Reading a nanobody interface on the valyl-tRNA synthetase modifier

The nanobody covers a mostly helical surface of the valyl-tRNA synthetase modifier, where hydrophobic side chains lie among acidic and polar ones, beside a short loop. The structures and binding effects described here may be plausible, but all are computed rather than measured.

Target sequence: MQKIALVLSLLLISGANASGDNMEESLKIAKSFCSTNAECIDILSLQLDGAYEDGVRASKSKSEWNVLINRKTKQLNNLCDKAPNTEICFDYRNRLLEQYMRGLTN

Starting binder: EVQLVESGGGLVQPGGSLTLSCAASGFTDTIDIMAWYRQAPGKKRELVAGILINGITAYMDSVKGRFTISRDNAKNSVYLQMNSLRAEDTAVYYCAALVFGYSNKAYWGQGTLVTVSS

Here is the predicted structure of the unmutated complex.
Amino acid sequence: MQKIALVLSLLLISGANASGDNMEESLKIAKSFCSTNAECIDILSLQLDGAYEDGVRASKSKSEWNVLINRKTKQLNNLCDKAPNTEICFDYRNRLLEQYMRGLTN
Amino acid sequence: EVQLVESGGGLVQPGGSLTLSCAASGFTDTIDIMAWYRQAPGKKRELVAGILINGITAYMDSVKGRFTISRDNAKNSVYLQMNSLRAEDTAVYYCAALVFGYSNKAYWGQGTLVTVSS
Repeated sequence: MQKIALVLSLLLISGANASGDNMEESLKIAKSFCSTNAECIDILSLQLDGAYEDGVRASKSKSEWNVLINRKTKQLNNLCDKAPNTEICFDYRNRLLEQYMRGLTN
Repeated sequence: EVQLVESGGGLVQPGGSLTLSCAASGFTDTIDIMAWYRQAPGKKRELVAGILINGITAYMDSVKGRFTISRDNAKNSVYLQMNSLRAEDTAVYYCAALVFGYSNKAYWGQGTLVTVSS
């Protein structure tokens, strides 16, 4: 069974859940927050994919893994301080951290 | 009543720069995510960039390295600095705002036209 993505050409072939093809995972996660609302899915998945890419970029650093995770956790800590719905915001924050960690361990 | 108003669009030469602004008003709650979309003639509206309330940004690949999104929470405003503009960046640019729990619905402005042409 061929899992060649969706994208433009065979040269672009993203492995299914391989590194560098995280947008499918980001869309899946966004749908869990947004159901079928397309704009919500787009906006949330972009940030989730961005967090994964930050992790990939950080994985090239000489810093120890636990230092990188602690720094990201601190960056995300204040995300929900003023959120209108803290429960939803905390869930989304957790998913952002998860995507960063997936990128870090690509 | 909730309102998003874009400004700063115009005609610019290829390779040029432009800054778009969007002011949000009427929100009683904090805006969790602000974003820019664009729609070129005859094409679907596409997301360009997003920014979380704490300043964390993300970009579509087509604009990475050329566009910078930023926000001023005190003014409930979001900006898009566009550099190294290309003809394919010609579009109506729309500001969007998302508040968690508001039926997961994005709010939109009316758009501002950017034309990149010699």

Numbering is sequential along each chain and follows no antibody scheme. Each trial makes swaps in the best binder so far, called the reference.

Problem: Binder L52, in CDR2, rests against target Q47 and L79, while I56 touches target Q75 and hydrogen-bonds to Q47 through its backbone. What follows from L to F at position 52 with I to V at position 56?

Solution: Predicted affinity falls sharply, and no reliable binding arrangement emerges. The ring may crowd the site, but either swap could be responsible.

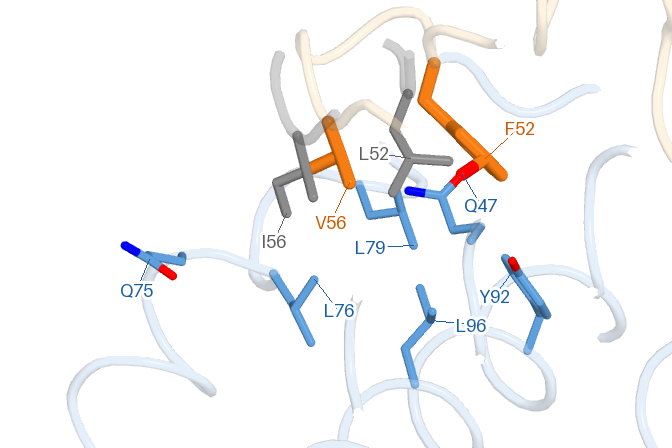
L to F at position 52 and I to V at position 56, old side chains gray and new orange, with target Q47, Q75 and L79 in blue. Each close-up shows one of several predicted models, with close polar atoms joined by dashes; the text follows the consensus of the predictions, so the two can differ.

Problem: Binder I53 touches target L79, and F100 in CDR3 nestles among target L44, I88, C89 and Y92. How does I to L at position 53 fare with F to Y at position 100?

Solution: The pair greatly underperforms in silico and cannot be placed with confidence. Burying a hydroxyl among hydrophobic groups could be costly, though neither swap is isolated.

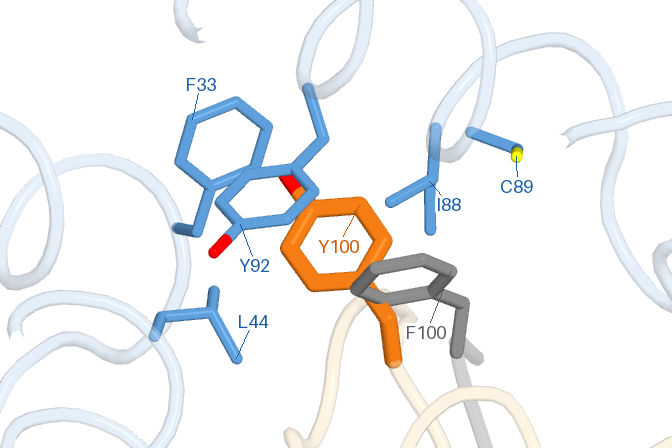
F to Y at position 100, overlaid on the earlier pose, near target L44, I88 and Y92.

Problem: Binder T57, in CDR2, only grazes target Q47. What does T to P at position 57 do?

Solution: It is predicted to strengthen binding and joins the reference. Proline also just grazes Q47, and binder L98 loses contact with target L44, so contacts do not explain the gain. The ring may hold the backbone in a useful shape.

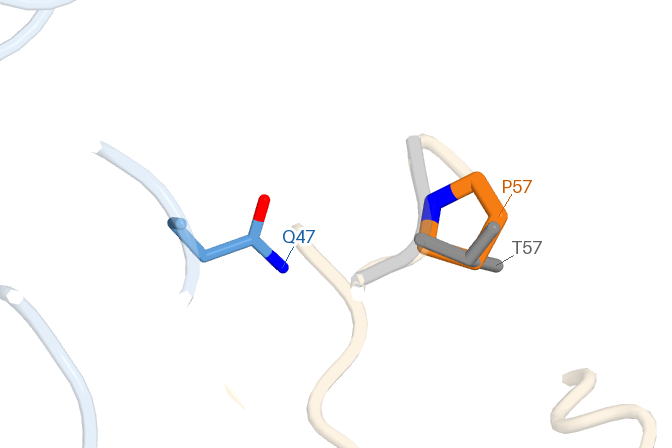
T to P at position 57, beside target Q47.

Problem: Binder L52 meets target Q47 and L79, while Y59 brushes target L46. What about L to Y at position 52 with Y to T at position 59?

Solution: Predicted affinity falls steeply, with no dependable model of the complex. Added bulk at 52 or lost support at 59 might be the cause.

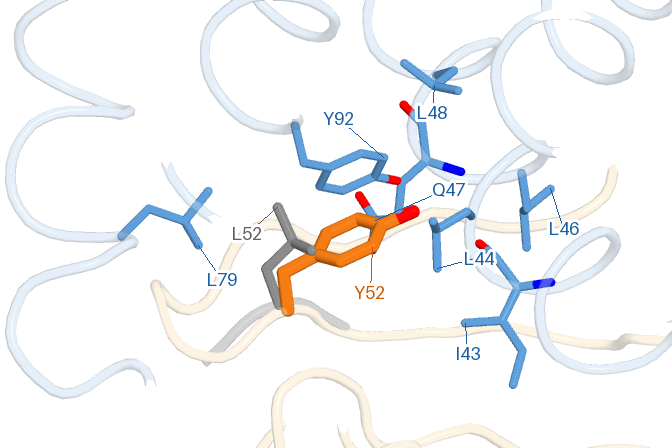
L to Y at position 52, overlaid on the earlier pose, near target Q47, L79 and Y92.

Problem: Consider the same leucine, against target Q47 and L79. How does L to N at position 52 compare?

Solution: It underperforms in silico. Asparagine hydrogen-bonds to target Y92, but binder I56 loses its backbone bond to Q47, and binder I33 and F100 leave target L44. One polar bond probably cannot replace leucine's hydrophobic fit.

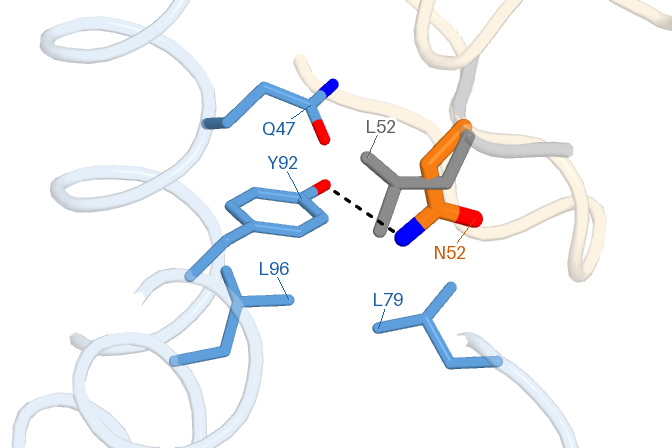
L to N at position 52, with target Q47, L79 and Y92.

Problem: Binder A106, in CDR3, lies against target E39. What comes of A to N at position 106?

Solution: The swap is predicted to weaken binding. Asparagine hydrogen-bonds to target N37 and E39, while a backbone bond to N37 shifts from binder N104 to S103. The new bonds may not repay the cost of stripping water from the amide.

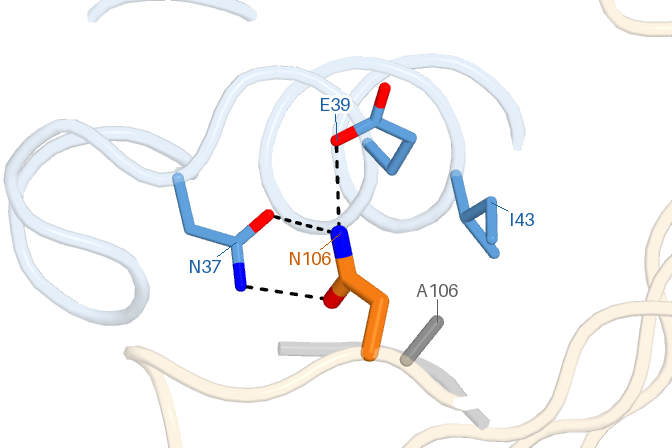
A to N at position 106, with target N37 and E39.

Problem: Binder D32, in CDR1, skims target A83 and P84, and the backbone of binder G50 bonds to target Q47. What happens with D to V at position 32 and G to Y at position 50?

Solution: Predicted affinity falls a long way, and the binder sits differently. Valine finds no steady partner, while tyrosine contacts target L46, D49 and G50, hydrogen-bonding to the last two. Possibly the original arrangement has no room for the ring.

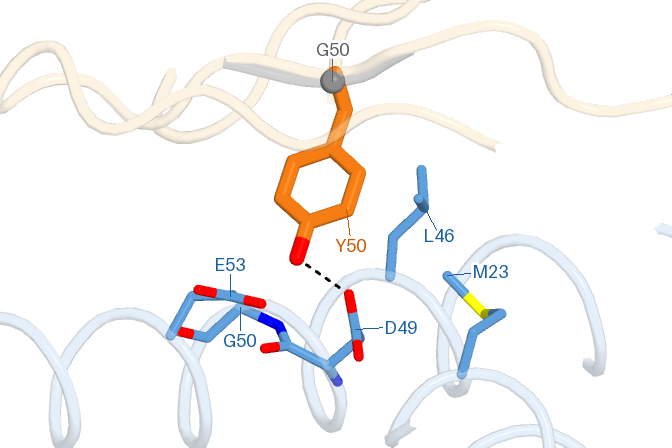
G to Y at position 50, with the old binder overlaid on the new pose, near target L46, D49 and G50.

Problem: Binder I33, in CDR1, presses on target I43 and L44, while I51 in CDR2 scarcely reaches target Q47. Where do I to S at position 33 and I to H at position 51 lead?

Solution: The variant underperforms heavily in silico. Serine keeps only I43, histidine stays marginal, and binder G50 loses its bond to Q47, although hydrogen bonds form elsewhere. Reduced hydrophobic contact and a disturbed CDR2 could both contribute.

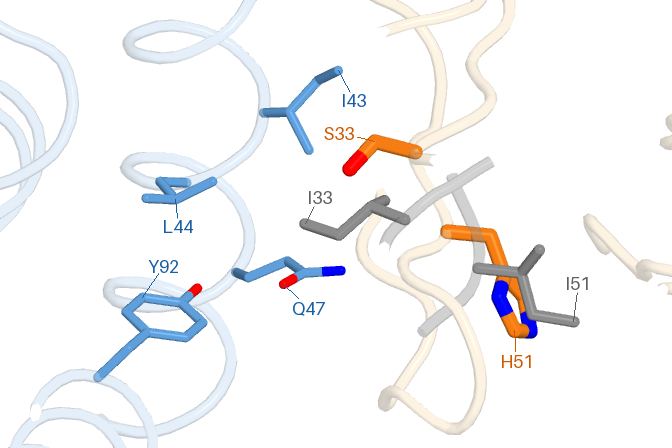
I to S at position 33 and I to H at position 51, with target I43, L44 and Q47.

Problem: Binder I33 touches target I43 and L44, and L98 in CDR3 touches target C40. What if we combine I to V at position 33 with L to F at position 98?

Solution: Together they are predicted to weaken binding greatly. Valine gives up L44, phenylalanine picks it up, and binder N54 loses its bond to target N78. The two ways of covering L44 may not be equivalent, but the swaps cannot be judged separately.

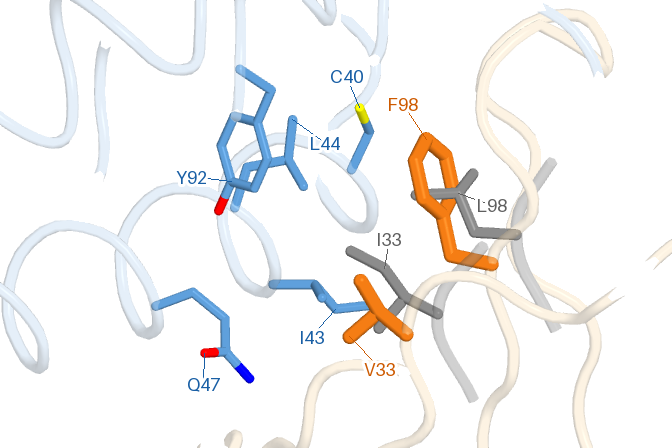
I to V at position 33 and L to F at position 98, with target C40, I43 and L44.

Problem: Starting again from that isoleucine on target I43 and L44, what does I to G at position 33 do alone?

Solution: Predicted affinity falls. Glycine makes no lasting contact, and binder Y37 and L47 also lose target I43. The isoleucine seems to support a shared hydrophobic cluster.

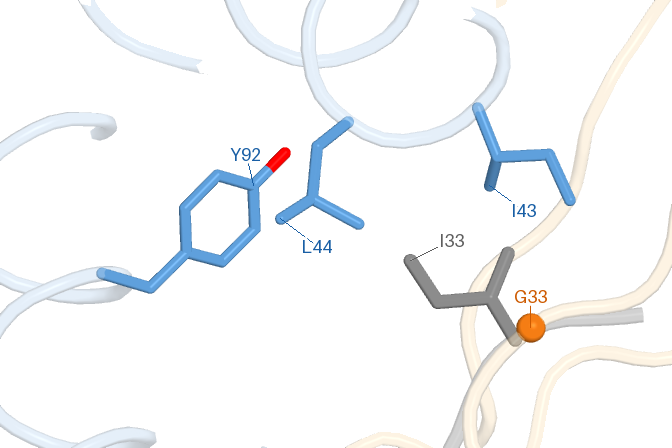
I to G at position 33, with target I43 and L44.

Problem: Binder I51 makes only glancing contact with target Q47. What should we expect from I to S at position 51?

Solution: It underperforms by a wide margin in silico. The contacts are unchanged and offer no explanation. This position usually faces the nanobody's core, so isoleucine may brace CDR2 from within.

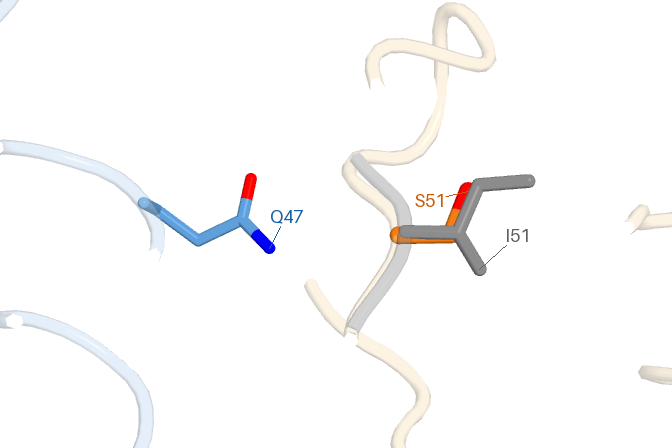
I to S at position 51, with the old binder overlaid on the new pose, beside target Q47.

Problem: Binder N54 hydrogen-bonds to target N78 and the Q75 backbone and touches L79, while binder V99 rests on target P84. How do N to Q at position 54 and V to I at position 99 perform?

Solution: Predicted affinity falls sharply. The L79 and P84 contacts survive, but both of those hydrogen bonds vanish, as do bonds from binder T30 and I56. Glutamine may be too long to align its amide, though the other swap could contribute.

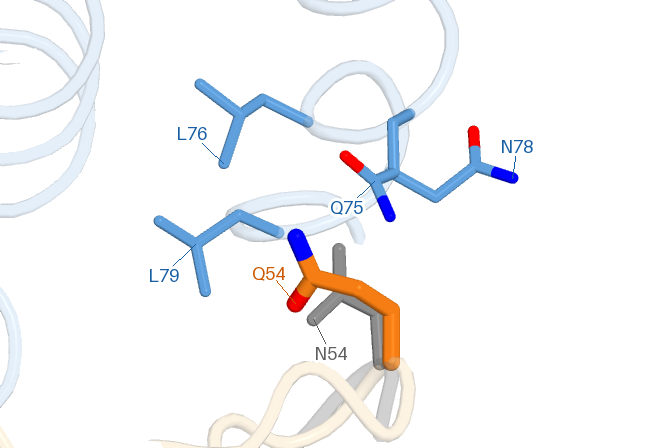
N to Q at position 54, with target Q75, N78 and L79.

Problem: Return to binder I51, just within reach of target Q47. What is the effect of I to L at position 51?

Solution: It is predicted to weaken binding severely, leaving the binder's placement uncertain. Since leucine is similarly hydrophobic, isoleucine's branching near the backbone may be what matters.

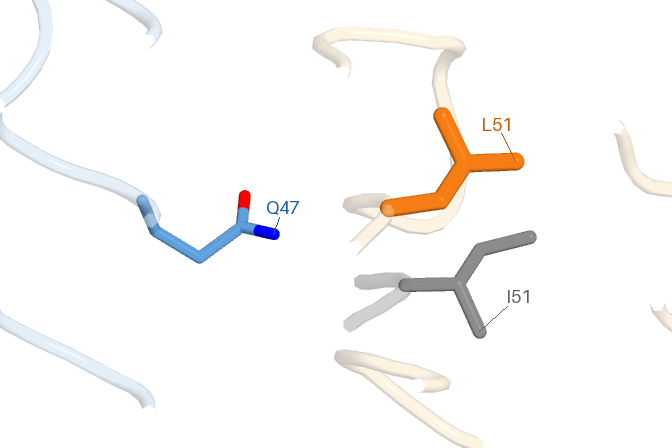
I to L at position 51, beside target Q47.

Problem: Binder P57 has only slight contact with target Q47. How does P to Q at position 57 turn out?

Solution: Glutamine greatly underperforms in silico, with the same faint contact. The likelier cause is the loss of proline's backbone restraint.

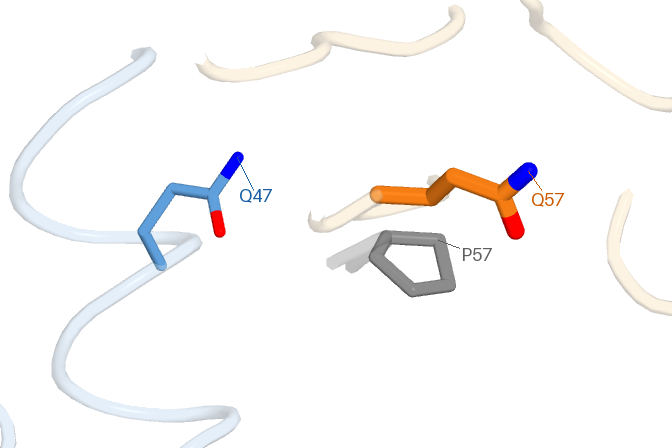
P to Q at position 57, beside target Q47.

Problem: Binder L52 still lies against target Q47 and L79. What does L to Y at position 52 do by itself?

Solution: Predicted affinity falls steeply, and no convincing complex forms in the model. This swap alone is enough for a large loss, suggesting that the space suits leucine better than an aromatic ring.

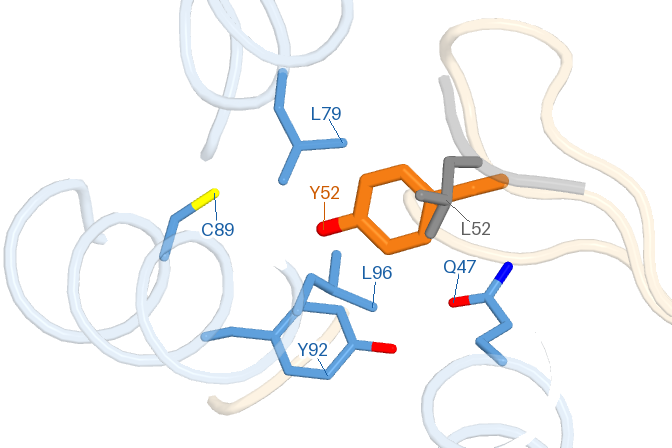
L to Y at position 52, with target Q47, L79 and Y92.

Problem: Binder I53 contacts target L79, and A106 contacts target E39. What results from I to N at position 53 with A to V at position 106?

Solution: The pair outperforms the reference in silico and is carried forward. Asparagine hardly reaches L79, while valine keeps E39 and adds target I43. Binder T30 settles against target K82, and L98 regains target L44. Valine may extend the hydrophobic patch while asparagine suits a more exposed spot, but neither can be credited alone.

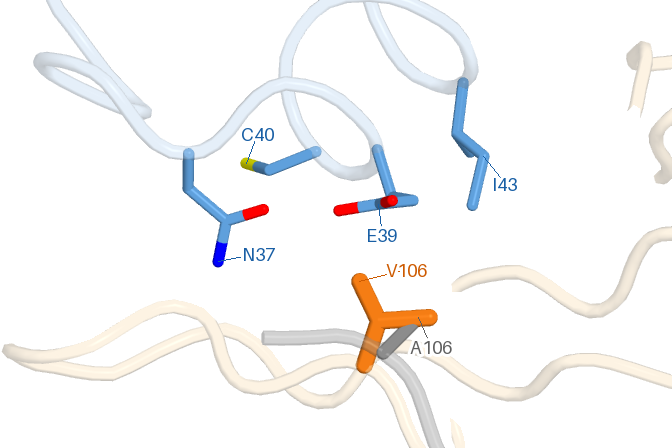
A to V at position 106, with target E39 and I43.

Problem: Binder A58, in CDR2, fits against target L46 and Q47. What about A to L at position 58?

Solution: This is predicted to weaken binding substantially. Leucine keeps both partners and binder Y37 gains a hydrogen bond to target D42, but binder A35 leaves target I43, and backbone bonds to target Q47 and N37 disappear. The larger side chain probably wedges the surfaces apart.

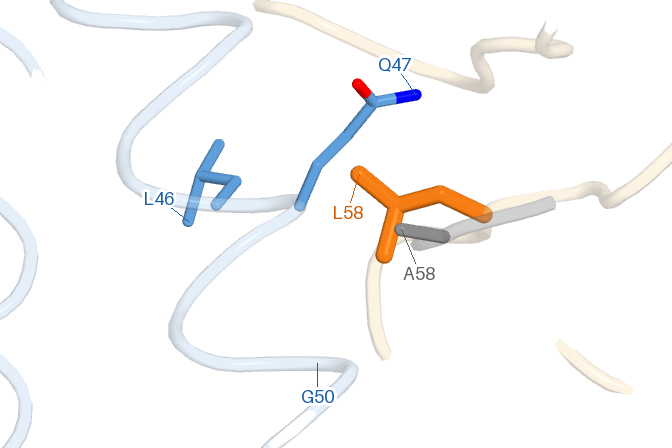
A to L at position 58, with target L46, Q47 and G50.

The best design carries T to P at position 57, I to N at position 53 and A to V at position 106. It far outperforms the start in silico, with a confidently predicted interface.

Final binder: EVQLVESGGGLVQPGGSLTLSCAASGFTDTIDIMAWYRQAPGKKRELVAGILNNGIPAYMDSVKGRFTISRDNAKNSVYLQMNSLRAEDTAVYYCAALVFGYSNKVYWGQGTLVTVSS

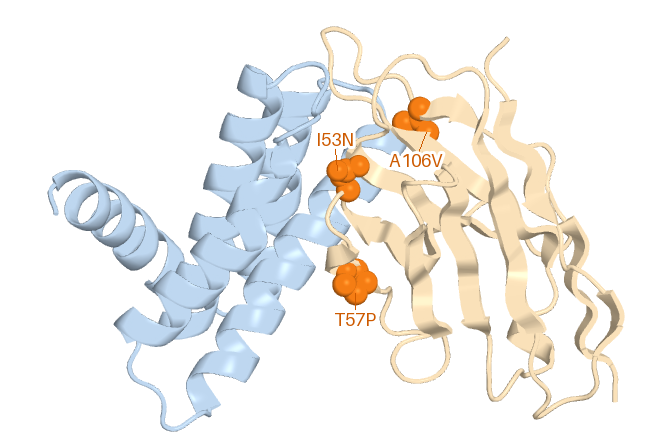
The whole final complex, target pale blue and binder pale orange, with side chains that differ from the start as orange spheres.

What, then, does this target want? The predictions favor closely fitted hydrophobic side chains: binder I33, L98 and V106 around target I43, binder L52 against target Q47 and L79, and binder F100 among target L44, I88 and Y92. Polar contacts complete the modelled interface, with binder G50 bonding to target Q47, binder N54 to target Q75 and N78, and binder K64 forming a salt bridge with target E53. Single swaps support I33 and L52, whereas positions 50, 54, 98 and 100 change only in pairs.

The predictions also favor a small alanine at binder position 58, along with I51 and P57, which probably shape CDR2. They argue against aromatic or polar replacements at 52, removing the side chain at 33, and asparagine at 106. On this surface, a new hydrogen bond is not expected to make up for a poorer fit.